# Design review: a nanobody against a nucleotidyltransferase domain protein

The target was a polymerase beta nucleotidyltransferase domain-containing protein from Eubacteriales.

Target sequence: MKKINDTKDTVLQKIKEIAMKHEIKRVILFGSRARGDNSDVSDYDIAIHASSLTELEKTLFYHDIDEIETLKKIDIVYIDAETDKEFLYNISRDGVIIYE

Starting nanobody, numbered sequentially along the chain: DVQLVESGGGLVQPGGSLRLSCAASGRTFSDYPMGWFRQAPGKEREFIGAISRRGDRTYYAVSEKGRFTISRDNSKNTLYLQMNSLRPEDTAVYYCAAIVRLALLKYKEYNFYWGQGTLVTVSS

Modelled complex:
């Protein structure tokens, strides 16, 4: 899985900063933006490893993400032991680690 | 400061429904994400779910399994919890809360502005 440590995308940079504050271990960009076939208005598809997070902790992280000033939709998917295996395969193939 | 008062609790039979309200006064209600919690006797306070400031996003604890719906009306400064298919294990004091983020100098620092609670008893 490819890694991007620095990005010029201000939305991705804000997601990274919020993830650090919430002690998220890994943030993965997936979907069209990760593949590079997106438009400027495409959603941000973000996967988070969530096995250590309570439901309240997930909610608080999402509240901070929701405060990012952007017109684009940021979709958060929490990865855990029950996550669909085909989805995990697609992320491993196409995903980009933006924070860990 | 914001003051929160829950209402709508009471005795209901299993399978029944209740709608709880949380009336806010004081500071601007629309500035706060809101949550519902409950506490059964002898148990820790349990998170039920939350709603964004604008009401356009809701979050539910997995245990609720689609029986509960959270909504808000910012024009009336009111938060709602619709509870359907009630079971005896839903018996608890229900609390609404305003979710307040503390200073950004420390990670995971949140505080809650709590209501006083409303009792829901589910019994045949």

All structures and outcomes here were computed, and none was checked by experiment.

## 1. P33I+L105G+K108R

P33I+L105G+K108R ranked better than the start and became the running best. In CDR1, I33 packed against target H63, which proline had only grazed. In CDR3, position 108 traded a salt bridge with target E23 for packing on target H22 and a backbone hydrogen bond to target K21. Position 105 made no lasting contact either way. No single change could be credited.

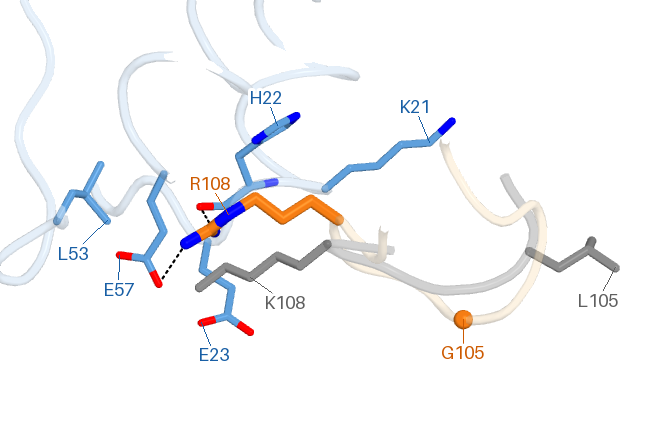
K108R and L105G with target K21, H22 and E23; old side chains are gray, new ones orange and target residues blue. The close-ups each come from a single predicted structure, whose polar contacts are dashed; the discussion ignores those that don't recur across predictions.

## 2. R108K

Reverting with R108K was predicted to be harmless but no help, so arginine stayed. Lysine kept the hydrogen bond to target K21 and the packing on target H22. A bond between backbones needs no particular side chain, which may explain the tie.

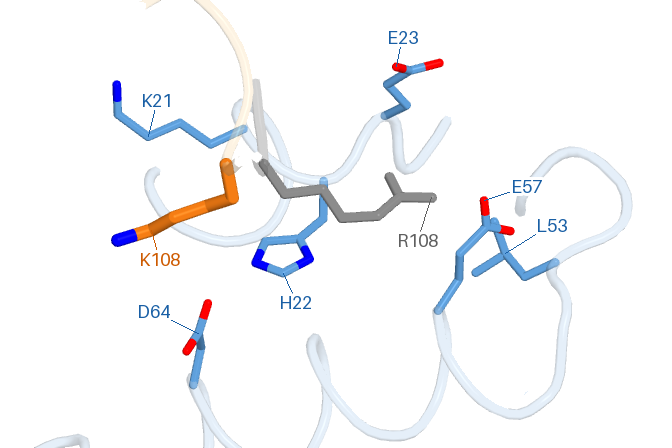
R108K beside target K21, H22, E23 and D64.

## 3. Y110P

Y110P ranked far worse and was dropped. This CDR3 tyrosine had rested on target H22 and L60 and hydrogen-bonded to target D64; the variant could not be placed reliably. Proline removes the aromatic ring and constrains the backbone, and either might have been responsible.

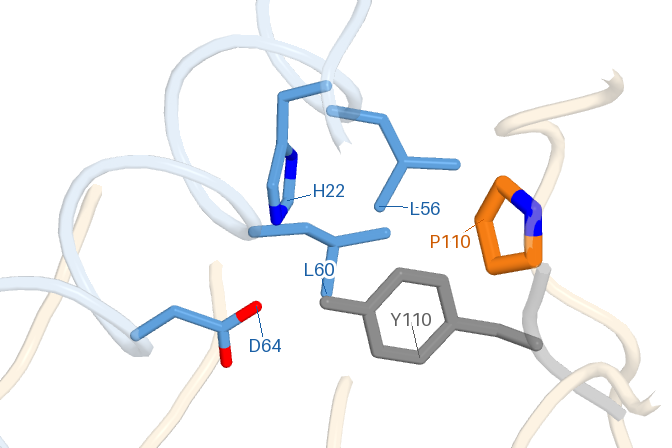
Y110P laid onto the earlier pose, with target H22, L56, L60 and D64.

## 4. R101D+Y107E+Y110K

With R101D+Y107E+Y110K, computed binding went down sharply, and the set was discarded. The binder shifted, and none of the new CDR3 residues held a contact. Losing Y107 from target E23 and Y110 from target H22, L60 and D64 plausibly contributed, as might adding acids near an acidic surface.

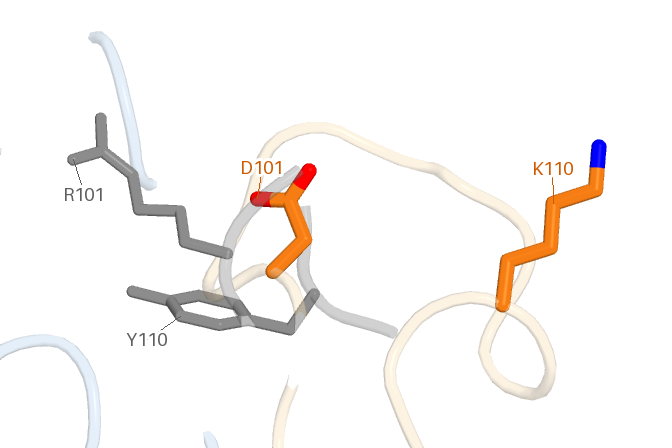
Y110K and R101D, with the old binder laid onto the new pose and no target residue close enough to draw.

## 5. I99M+R108N+F112Y

The predicted effect of I99M+R108N+F112Y was strongly negative, leaving the running best unchanged. Among these CDR3 residues, R108 had engaged target K21 and H22, F112 had covered target L56, and I99 had brushed target L60. No trustworthy complex emerged to show which change mattered.

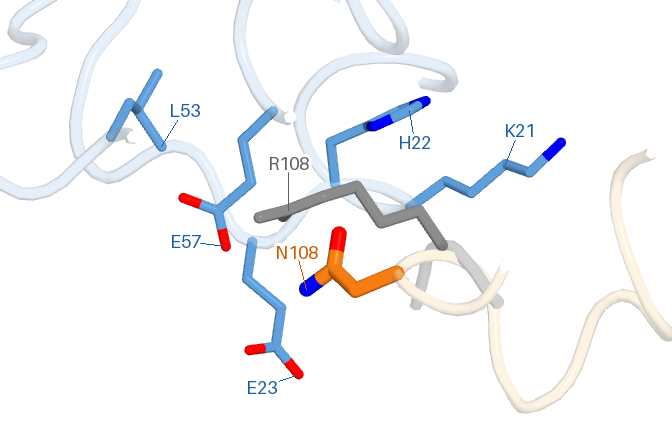
R108N with target K21, H22 and E23.

## 6. Y59R+Y107R+Y110N

Y59R+Y107R+Y110N ranked worse and was not kept. In CDR2, R59 gained a salt bridge to target E55 and a hydrogen bond to target T59, but lost tyrosine's contacts with target H63 and D66. R107 and N110 hardly reached the target. The new polar contacts apparently could not replace the aromatic packing.

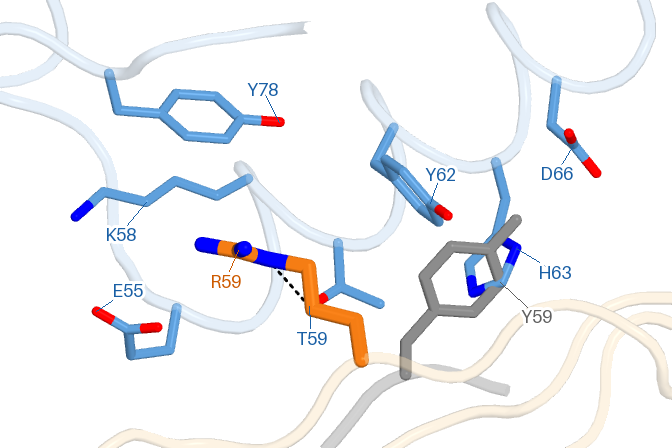
Y59R among target E55, K58, T59, Y62, H63 and D66.

## 7. S52R+Y59H+Y107N

The S52R+Y59H+Y107N variant was predicted to bind worse and was set aside. R52 in CDR2 added a salt bridge to target D66. However, H59 contacted only target T59, where tyrosine had also spanned Y62, H63 and D66, and N107 left target E23. These losses may have outweighed the gain.

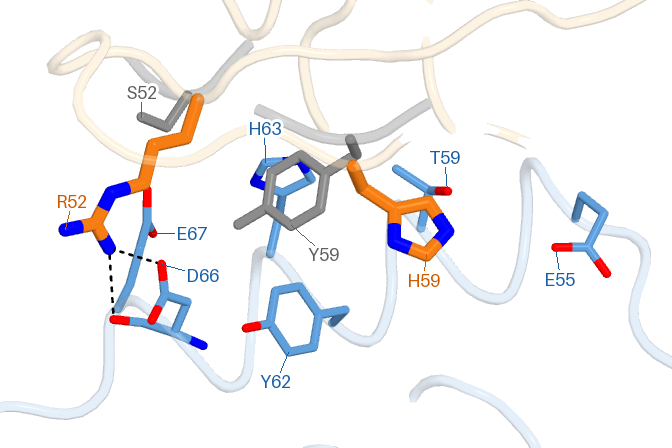
Y59H and S52R with target T59, Y62, H63 and D66.

## 8. I33S+R57H+Y59K

I33S+R57H+Y59K was predicted to be very harmful and went no further. The original residues had together covered target T59, Y62, H63 and D66, along one helix. The variant had no dependable pose, so loss of that coverage was only a plausible cause.

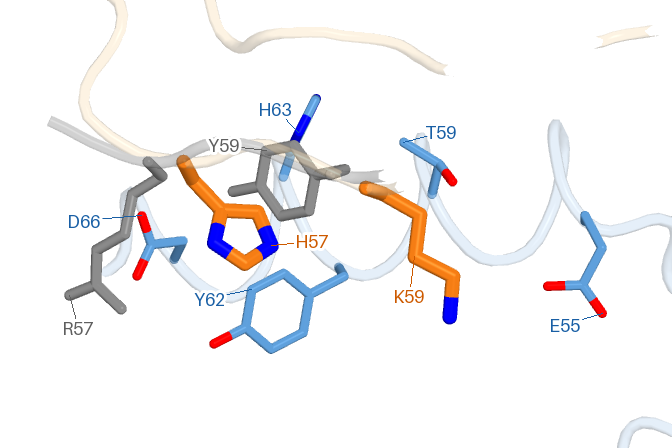
Y59K and R57H with target T59, Y62, H63 and D66.

## 9. R53K

R53K ranked about the same, and the running best stood. The salt bridge from this CDR2 position to target E67 disappeared with nothing in its place, suggesting that it had contributed little.

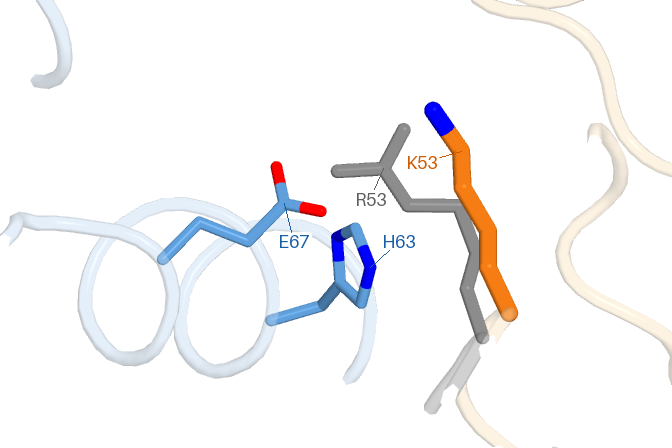
R53K near target H63 and E67.

## 10. R101L

Computed binding went up with R101L, which was carried forward. The CDR3 arginine had sat near the similarly positive target K21. Leucine made no stable contact, so relief of repulsion was the likely benefit. Binder Y110 lost its hydrogen bond to target D64, which therefore seemed dispensable.

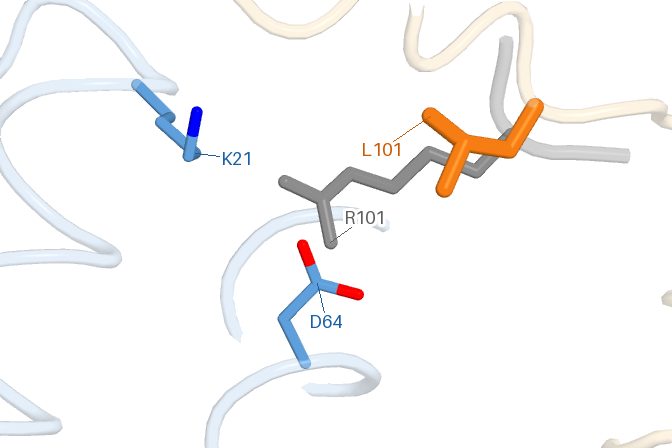
R101L near target K21 and D64.

## 11. R108K

On the new running best, R108K ranked worse and was rejected. By now R108 formed a salt bridge with target D64. Lysine preserved it, along with the contacts to target K21 and H22, and binder Y110 regained its hydrogen bond. The contacts did not explain why a change that was neutral in step 2 now carried a cost.

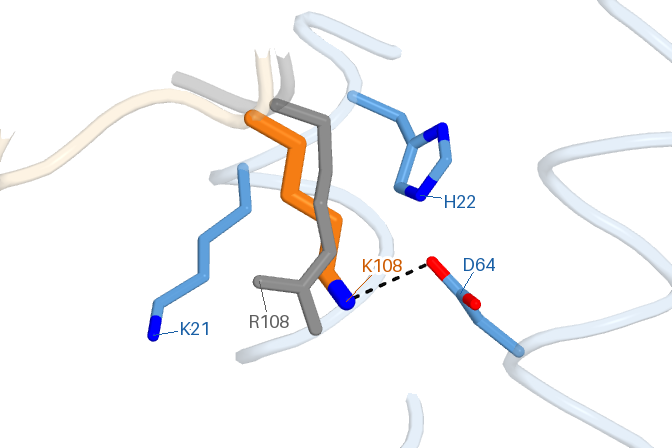
R108K with target K21, H22 and D64.

## 12. R53D+G105Y+R108E

R53D+G105Y+R108E ranked far worse and was discarded. The binder moved, the salt bridges to target E67 and D64 vanished, and none of the new residues settled against the target. Replacing arginines with acids opposite acidic partners probably introduced repulsion.

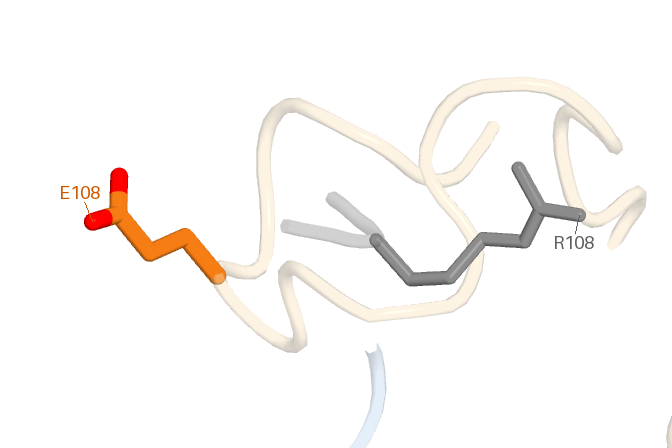
R108E, with the old binder laid onto the new pose and no target residue within drawing range.

## 13. F112W

F112W alone sent computed binding steeply down, so phenylalanine remained. It had packed against target L56, whereas the tryptophan variant yielded no credible placement. The larger ring may not have fitted.

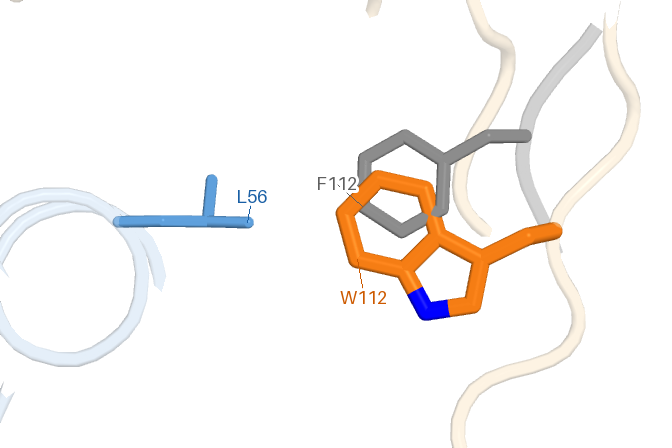
F112W beside target L56.

## 14. R57N+Y59S+K106E

R57N+Y59S+K106E was predicted to bind far worse and was not adopted. N57 hydrogen-bonded to target Y62 and D66, and S59 to target H63, while position 106 stayed peripheral. Yet serine packed only on target T59, again suggesting that extra hydrogen bonds could not replace the broad face of Y59.

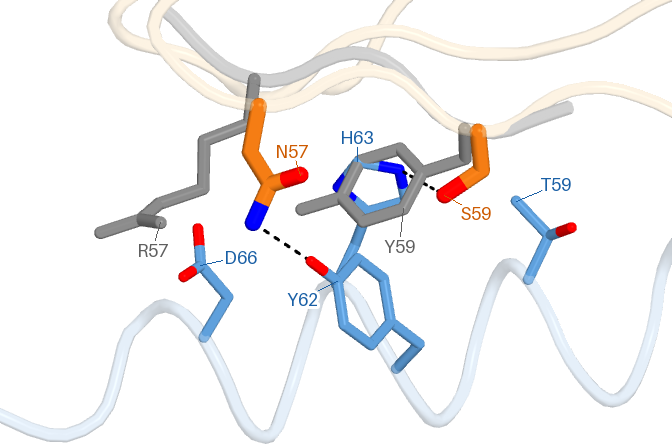
Y59S and R57N with target T59, Y62, H63 and D66.

## 15. R57K+A103S+F112L

The predicted effect of R57K+A103S+F112L was positive, making this the running best. K57 still lay against target D66, S103 made no persistent contact, and L112 only skimmed target L56. Elsewhere, framework V62 gained packing and a backbone hydrogen bond with target E55, and binder L101 reached target L60, while binder Y107 and Y110 left target K21 and H22, respectively. A smaller residue at 112 may have let the binder reseat, but no variant isolated it.

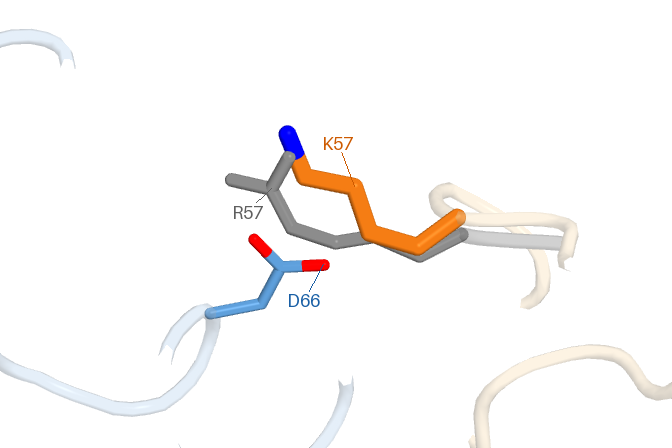
R57K beside target D66.

## 16. A50L+K106Q+Y110K

A50L+K106Q+Y110K ranked worse and was dropped. L50 in CDR2 packed against target T59 and L60, but K110 lost tyrosine's hold on target L56 and L60. The pose shifted, breaking the backbone bond between binder R108 and target K21. Lysine was probably a poor match for those leucines.

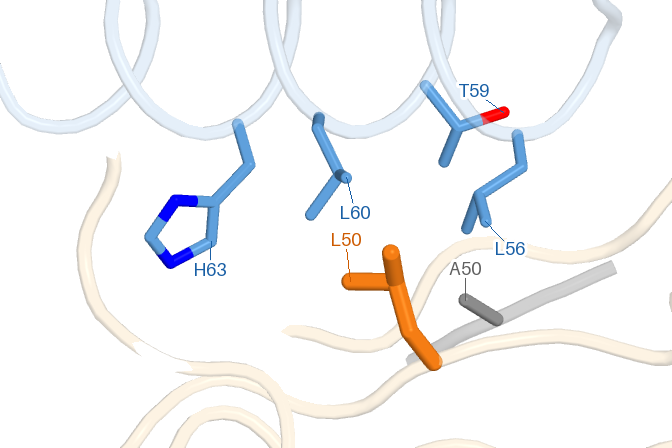
A50L with target L56, T59, L60 and H63.

## 17. R53L+K57E+Y110F

Computed binding fell a long way with R53L+K57E+Y110F, which was not retained. No reliable pose was found. Binder E57 might have repelled target D66, where lysine had packed. F110 kept a ring suited to target L56 and L60, but the effect of removing the hydroxyl could not be separated from the other changes.

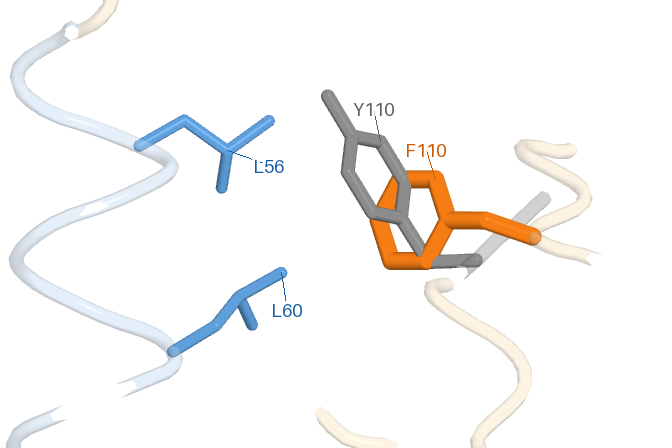
Y110F laid onto the earlier pose, with target L56 and L60.

## 18. K57Y+K106L+R108Y

K57Y+K106L+R108Y ranked far worse, and the running best held. Y57 still packed against target D66, although binder Y59 no longer did, and L106 remained marginal. Y108 kept the contacts with target K21 and H22 but lost the salt bridge to target D64, a possible contributor to the drop.

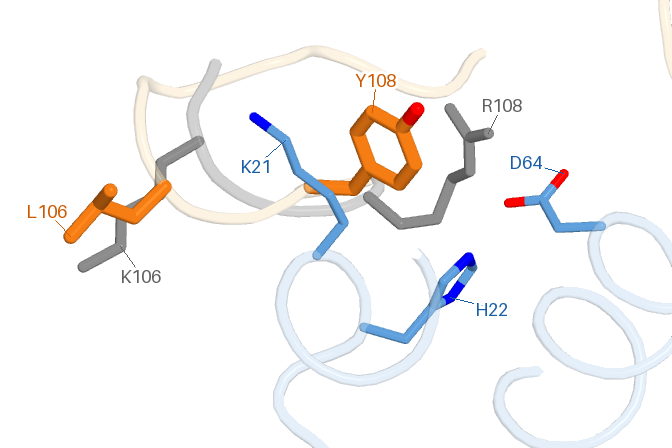
R108Y and K106L with target K21, H22 and D64.

## The best design and what the target favors

The design from step 15 was best overall. It carried P33I+R57K+R101L+A103S+L105G+K108R+F112L, ranked far better than the start and had a confidently predicted interface.

Final sequence: DVQLVESGGGLVQPGGSLRLSCAASGRTFSDYIMGWFRQAPGKEREFIGAISRRGDKTYYAVSEKGRFTISRDNSKNTLYLQMNSLRPEDTAVYYCAAIVLLSLGKYREYNLYWGQGTLVTVSS

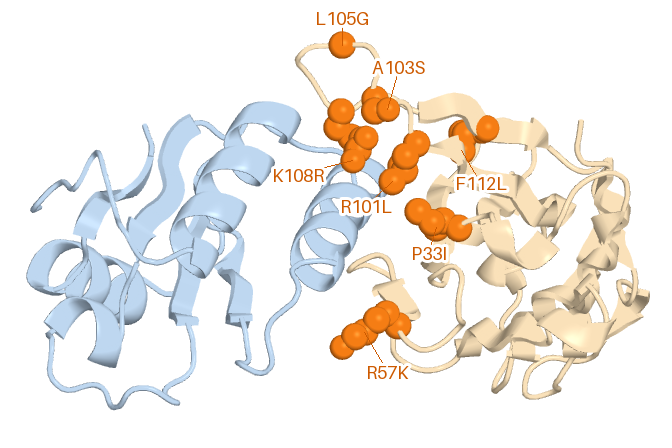
The final complex, with the target pale blue, the binder pale orange and side chains that differ from the start as orange spheres.

The predictions favored broad packing against the target's helices. Binder Y59 spanned target T59, Y62, H63 and D66, supported by I33 and K57. Binder Y110 covered target L56 and L60, with L101 and framework F37 and F47 sharing that hydrophobic patch. Framework A61 and V62 met target E55, and binder Y107 met target E23. Every variant replacing Y59, Y107 or Y110 ranked worse, though only Y110P was tested alone.

Charge preferences appeared local. The predictions favored arginine at binder position 108, bridging to target D64 while its backbone bonded to target K21, and uncharged leucine over arginine at binder position 101. The leading designs also kept a basic residue at 57, beside target D66.

The results argued against tryptophan at 112 and proline at 110. Less directly, they also disfavored acids facing target D64, D66 and E67, and trading tyrosine packing for additional polar bonds.